# Pairing a small binder with the strand edges of a galectin

The edge of a β-sheet offers backbone hydrogen bonds that almost any strand could satisfy, so a binder's side chains must make one particular pairing worth the cost of shedding water. Here the sheet belongs to a galectin from Cobitinae, and the binder is a 79-residue miniprotein. All structures and binding outcomes below are computational estimates; none has been measured.

Target: MVFTVSDLGFQAGRELCITGRVKPNCKVFSINFGYDFDNIAFHFNPRFNIGGIVKTIVCNSKKGDWSEEQRYTFFPFEQGKEFKVSFTFNHENFYAKLTDGNMITFPNRFGTETFNHLHVAGDVTVSSMVVT

Starting binder: MSKKNASVAAFVNKKGELVYEEISPKDYRVVAYVDDDGNIHVRIFDKEEGELEIITPKDSKIKVEIPEDDEDLEELLNV

Co-folded model of the target and the binder:
């Protein structure tokens, strides 16, 4: 299932691991870290096929408005299959470790060391979220 | 306004006790507990989508909301 967590005390130095399954007809999904739906520090957005974009991971931030995208062409997600992504961050960067060994580095444009909001959207079913 | 998400709030208070509150439509079951290491577990069961398990350290607070409608989720996607 997809969900929103508020009041989350996700601190720099901790690891947040999401495990789930991509739905068979998934076009897009996202995992989002920030303070609310309008203030997203890390928008992690795998796109299978949407808006002319195919099998691309799009990353961005939102401070009321979306900012400058970064895109990655390694794409270790498959429709109908399980996935696992581990997230860490510090005041300078977010890091997303993928199951194929690739790691996304995305600037922490908010520069803060605690995030209290996470939401998952799109065509996935999450089975666990573990903060360690 | 007629829609209501399922929600669970959970935290460990200053006395070390698990405090949680749930607002669940009839289709969800929620189990919350603290394990031997002090981590907070929230397990949410849906007949169709299965189980979601959220595990956080004891110094965290969590409030989980599950939307009733896929259309709300589409507004959260940057497309």
């Amino acid at each position: 299932m997809v969900f929103t967590v508020s009041d989350l005390g996700f601190q720099a130095g901790r690891e947040l691991c999401i495990t789930g399954r991509v739905k068979p007809n998934c076009k897009v999904f996202s995992i989002n870290f920030g303070y609310d739906f309008d203030n997203i520090a890390f928008h992690f957005n795998p796109r299978f096929n949407i808006g002319g974009i195919v099998k691309t991971i799009v990353c961005n931030s939102k401070k009321g408005d979306w900012s400058e995208e970064q895109r990655y062409t390694f794409f270790p997600f498959e429709q109908g299959k399980e996935f696992k992504v581990s997230f860490t961050f510090n005041h300078e960067n977010f890091y997303a470790k993928l199951t194929d060994g690739n790691m996304i580095t995305f600037p922490n444009r908010f520069g803060t060391e605690t995030f209290n909001h996470l939401h998952v959207a799109g065509d996935v079913t999450v089975s666990s979220m573990v903060v360690t | 306004m007629s829609k209501k998400n399922a929600s669970v709030a959970a935290f460990v208070n200053k006395k070390g006790e698990l405090v949680y509150e749930e607002i669940s439509p009839k289709d969800y079951r929620v189990v919350a507990y603290v394990d031997d290491d002090g981590n907070i577990h929230v397990r949410i069961f849906d007949k169709e989508e299965g189980e979601l398990e959220i595990i956080t350290p004891k110094d965290s607070k969590i409030k989980v909301e599950i939307p009733e409608d896929d259309e709300d989720l589409e507004e959260l996607l940057n497309v």

In the starting model, binder strand 5 pairs with target Ser127, Met129 and Val131, and strand 6 with target Thr4 and Ser6. The binder's helix and tail reach toward the galectin's Phe37, His43 and Trp66. Every mutation is in the binder, and each design is compared with its parent, the best design up to that point.

## Design 1

For Glu49→Ile, Gly50→Gln, Glu53→Ala and Leu73→Tyr, the predicted binding outlook is strongly negative. No reliable complex emerges. Isoleucine cannot reproduce a side-chain hydrogen bond from Glu49 to the backbone of target Met1, and the larger residues at 50 and 73 may crowd places the parent only grazes. Any of these could contribute.

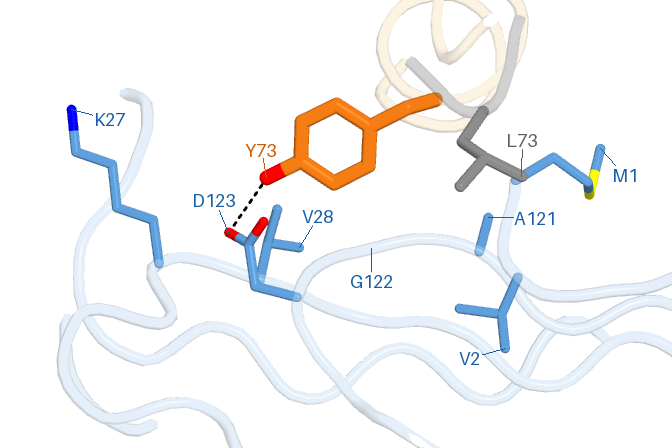
Leu73→Tyr near target Val2, Val28 and Ala121, with the old side chain gray, the new one orange and target residues blue. These views use one predicted model apiece and draw its polar contacts as dashes; the description keeps to bonds found in a majority of the models.

## Design 2

What Glu49→Asp and Asn78→Asp produce is essentially unaltered predicted binding. In the tail, Asp78 gains a salt bridge to target Arg47 and a hydrogen bond to target Asn60, but sits near the like charge of target Glu69. The shorter Asp49 loses the hydrogen bond to target Met1. Gains and costs may cancel, and the parent stays.

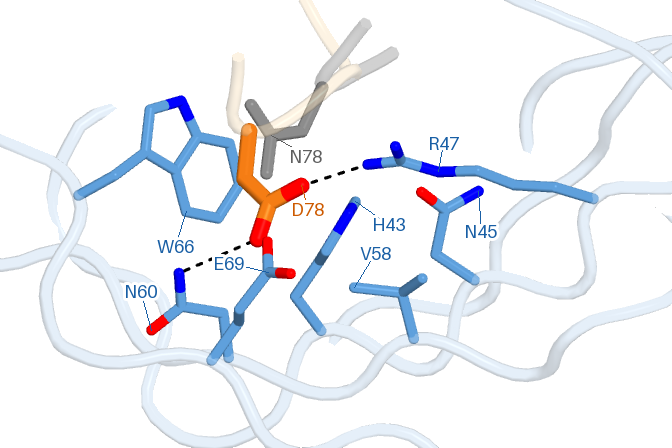
Asn78→Asp among target Arg47, Asn60, Trp66 and Glu69.

## Design 3

With Asp59→Ser, Ile66→Thr, Leu76→Glu and Asn78→Gln, binding would probably be little changed. Yet the salt bridge from 59 to target Arg14 goes, as does the packing of 66 on target Met1, 76 on target Phe37 and His119, and 78 on target His43 and Trp66. These contacts seem dispensable in this background. The parent is retained.

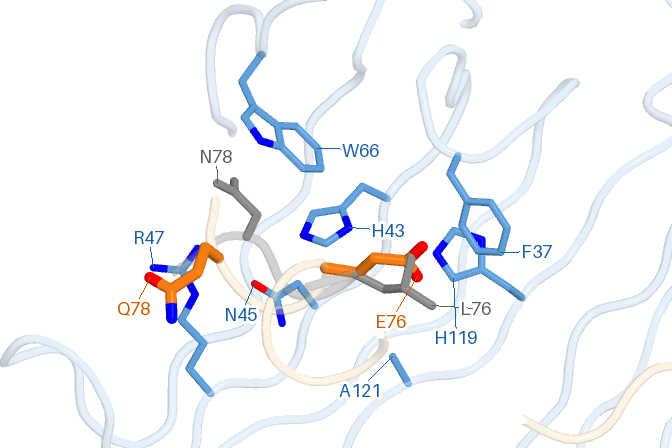
Leu76→Glu and Asn78→Gln near target Phe37, His43, Trp66 and His119.

## Design 4

The complex bearing Ile62→Thr and Ile66→Ser is likely far looser than the parent's, and its geometry is uncertain. In strand 6, Ile62 only brushes target residues 5–8, while Ile66 rests on target Met1. Making both polar may undermine the strand's own packing. Threonine at 66 was tolerated, which casts some suspicion on 62, though serine is smaller still.

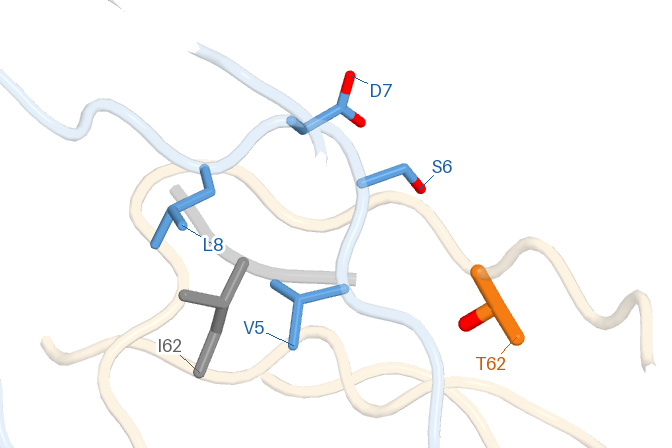
Ile62→Thr laid onto the parent's pose, beside target Val5, Ser6, Asp7 and Leu8.

## Design 5

Ile44→Tyr, Asp46→Asn, Leu52→Asn and Lys63→Asn have a very poor predicted outlook, with no dependable docking. Leu52 normally sits against target Met1, Phe3 and Val126, a greasy patch ill suited to an amide. That is a plausible cause, but the two changes in strand 4 near target Met1, and the one at 63 opposite target Ser6, cannot be excluded.

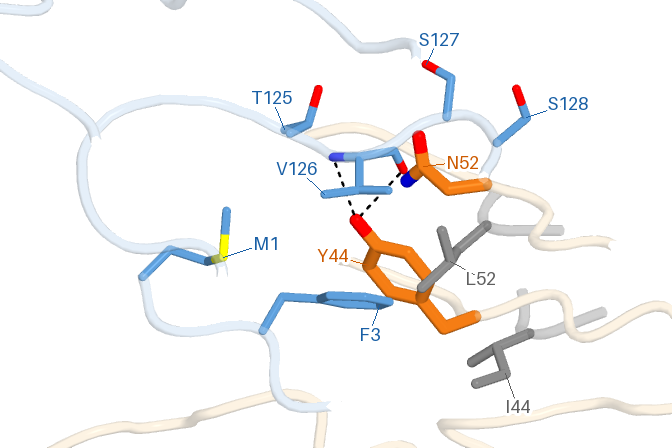
Leu52→Asn and Ile44→Tyr around target Met1, Phe3 and Val126.

## Design 6

Ser60→Thr and Leu76→Met yield about the same predicted binding. Thr60 just reaches target Gly9. Met76 keeps target His119 and trades target Phe37 for Ala121, which binder Leu77 releases. This looks like a reshuffling of similar hydrophobic contacts, and even a new salt bridge from Glu49 to target Lys23 brings no net gain. The parent stands.

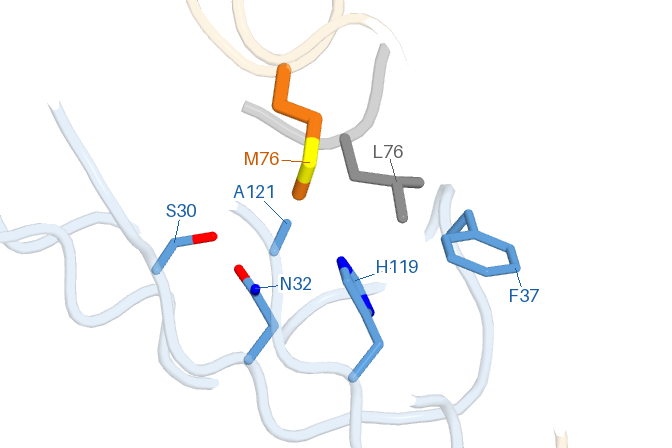
Leu76→Met near target Phe37, His119 and Ala121.

## Design 7

If Glu53→Asp, Thr56→Val, Ser60→Leu and Lys61→Arg were made, binding would probably improve. Asp53 preserves the backbone pairing with target Ser127 and Met129, and Val56 offers target Val131 a wholly nonpolar neighbor. In the loop, Leu60 lies against target Gly9 and Arg14, where serine had no steady contact, and Arg61 settles on target Asp7. Binder Pro57 shifts from target Arg14 to Thr132.

Extra buried surface is a reasonable explanation, though no single mutation can take the credit. All four are carried forward as the new parent.

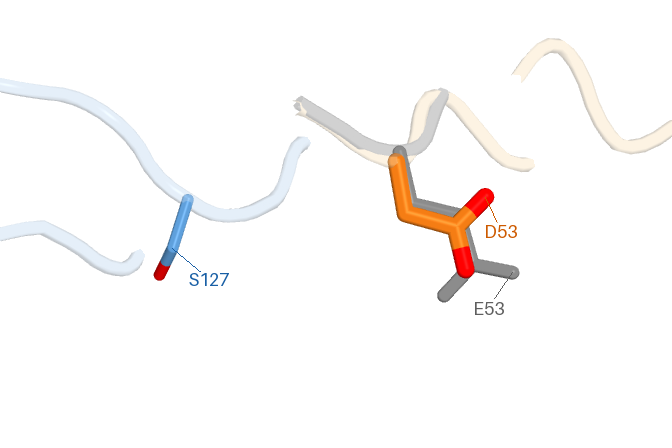
Glu53→Asp beside target Ser127.

## Design 8

With Ile54→Thr and Ile55→Met, the complex is expected to be much looser, and no convincing arrangement is found. In the parent, Ile54 covers target Phe3 and Met129, while Ile55 pairs with the target backbone and leans on its Val130. Threonine brings a hydroxyl into a nonpolar contact, and methionine gives up the β-branching that favors a strand; either could matter.

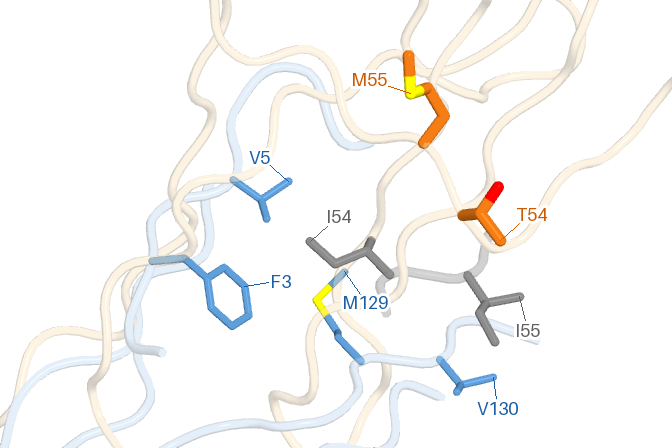
Ile55→Met and Ile54→Thr laid onto the parent's pose, near target Phe3, Met129 and Val130.

## Design 9

For Glu74→Lys and Leu76→Arg, both in the helix, the predicted outlook is positive. Glu74 had no persistent partner, whereas Lys74 packs against target Gly122 and forms a salt bridge with target Asp123. Arg76 keeps target Phe37 but lets go of His119. Charge complementarity at 74 is the appealing explanation, although the two are not tested separately. Both enter the new parent.

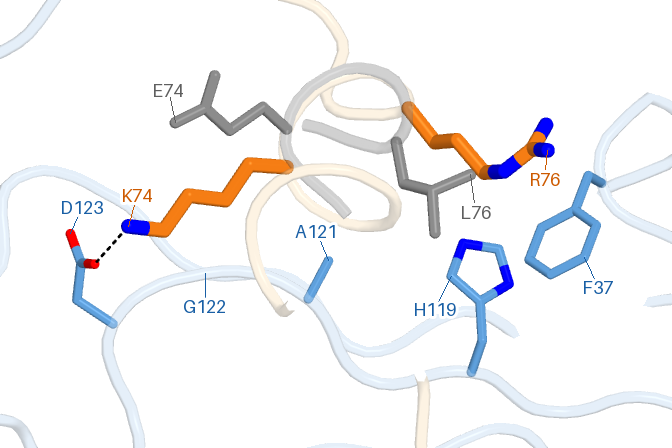
Leu76→Arg and Glu74→Lys near target Phe37, His119, Gly122 and Asp123.

## Design 10

What Glu51→Leu and Asp70→Glu bring is no clear change in modelled binding. Position 51 skims target Met1, Val126 and Ser127 either way, so leucine probably finds little to bury. Glu70, like aspartate, contacts target Val2 and ion-pairs with target Lys23. Neither mutation is kept.

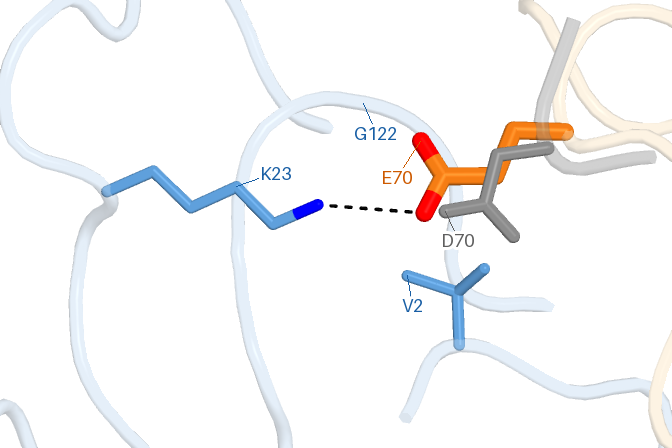
Asp70→Glu beside target Val2 and Lys23.

## Design 11

Were Leu52→Phe, Ile55→Trp, Arg61→His and Asn78→Ile introduced, binding would probably be severely compromised. The binder finds no well-defined placement. Two aromatic rings in strand 5 may be too bulky for the surfaces at target Phe3 and Val130. The contacts of 61 with target Asp7 and 78 with target Trp66 are also at stake, so the cause is unresolved.

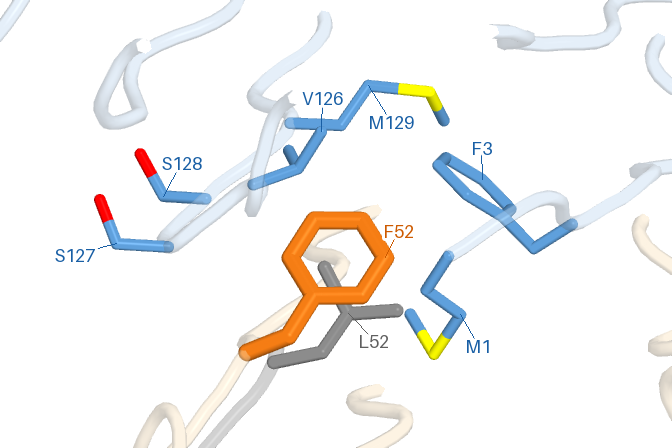
Leu52→Phe near target Met1, Phe3 and Val126.

## Design 12

The complex carrying Leu52→Met, Ile62→Asn, Glu65→Pro and Asp70→Leu is likely far weaker, with no trustworthy structure. Proline lacks an amide hydrogen, which should disrupt the backbone pairing of 65 with target Thr4. Leu70 cannot ion-pair with target Lys23, position 62 again turns polar, and the hydrophobic contact at 52 changes shape. These liabilities cannot be separated.

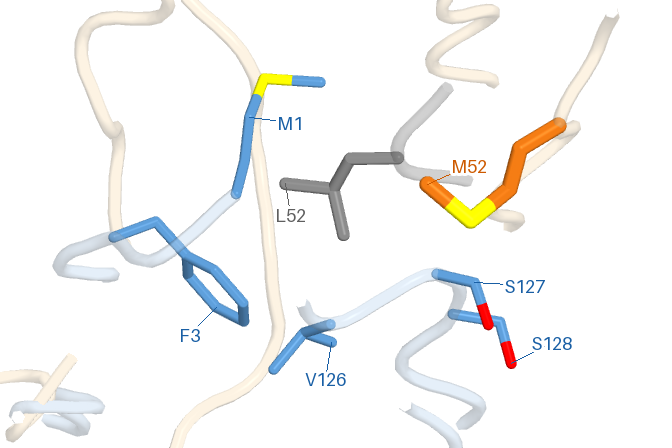
Leu52→Met laid onto the parent's pose, near target Met1, Phe3 and Val126.

## Design 13

Leu52→Ile, Ile54→Val, Leu60→Asp and Lys74→Ser give a strongly negative predicted outlook. Ile52 retains leucine's partners, but the shorter Val54 loses target Phe3, and Ser74 loses the salt bridge to target Asp123. Asp60 exchanges packing on target Arg14 and Val131 for a salt bridge to that arginine, while binder Asp59 loses its own. The design thus seems to surrender packing without gaining an ion pair in the loop.

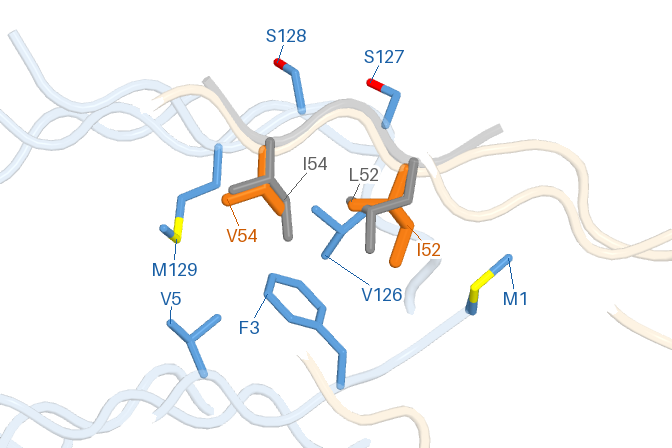
Leu52→Ile and Ile54→Val against target Met1, Phe3, Val126 and Met129.

## Design 14

What follows from Ile55→Asn, Arg61→Met, Val64→Ile and Leu77→Arg is weaker predicted binding. Asn55 keeps the strand pairing, and Ile64 still meets target Phe3. Met61, however, only grazes target Asp7, and Arg77 holds target Val28 while losing Ser30 and Ala121. Those losses may account for the decline, as may asparagine's lower strand propensity.

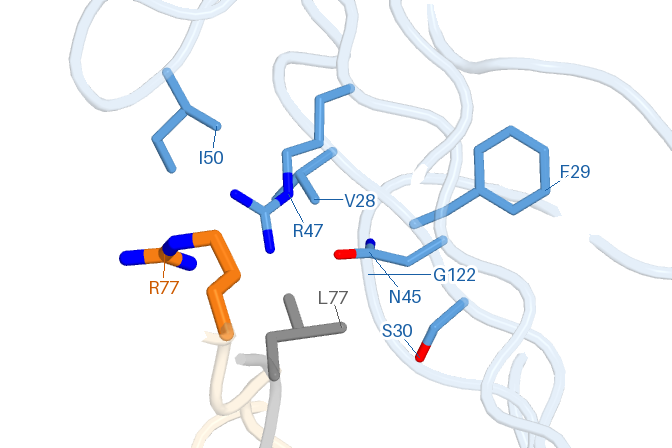
Leu77→Arg near target Val28, Ser30 and Arg47.

## Design 15

If Ile55→Val and Asp70→Glu were made, binding would probably be unaffected. Valine remains β-branched and preserves both the backbone bonds and the contact with target Val130, suggesting that isoleucine's extra carbon is unnecessary. Glu70 again reaches target Lys23. The parent is unchanged.

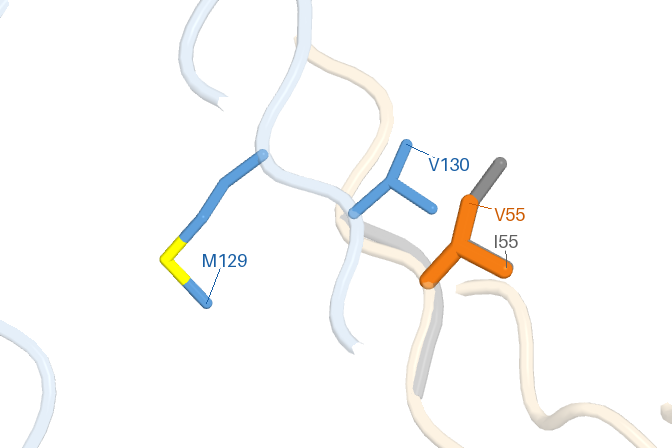
Ile55→Val beside target Met129 and Val130.

## Design 16

The complex with Ile55→Leu, Lys63→Tyr, Ile66→Phe and Asn78→Ala is likely looser than the parent's. The contacts do not explain this: Leu55 and Ala78 keep their partners, Tyr63 adds packing on target Ser6, and Phe66 adds target Phe3. Lost β-branching at 55 is one possibility. The mutations are not kept.

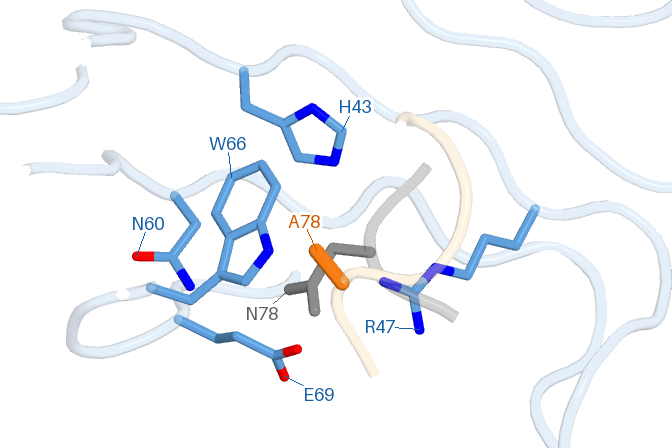
Asn78→Ala near target His43, Arg47 and Trp66.

## What this galectin wants from a binder

The best overall is design 9, combining Glu53→Asp, Thr56→Val, Ser60→Leu, Lys61→Arg, Glu74→Lys and Leu76→Arg. Its interface is modelled with confidence, and its predicted binding is far better than the starting binder's.

Final binder: MSKKNASVAAFVNKKGELVYEEISPKDYRVVAYVDDDGNIHVRIFDKEEGELDIIVPKDLRIKVEIPEDDEDLKERLNV

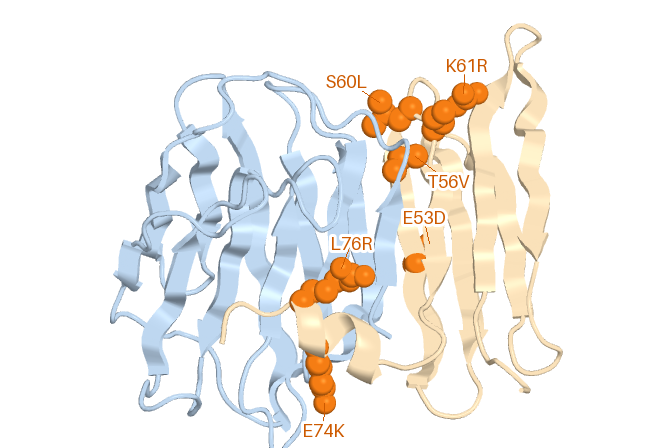
The final complex, with the target pale blue, the binder pale orange and side chains that differ from the start as orange spheres.

The predictions favor two intact strand pairings: binder 53 and 55 against target residues 127–131, and binder 63 and 65 against target Ser6 and Thr4. Between them they favor aliphatic side chains, with Leu52, Ile54 and Val64 on target Phe3 and its neighbors. Every design altering 52, 54 or 62 is predicted to bind far worse, though always with other mutations present. Position 55 does best with isoleucine or valine.

Around this core, the models favor nonpolar Val56 and Leu60 near target Val131, Arg61 against target Asp7, and Leu77 against target Val28 and Ala121. They also favor an acid at 70 for target Lys23 and lysine at 74 for target Asp123. Positions 51, 76 and 78 appear more forgiving. The changes to avoid, on this combined evidence, are proline in a paired strand, polar residues at 52, 54 or 62, and bulky aromatics at 52 or 55.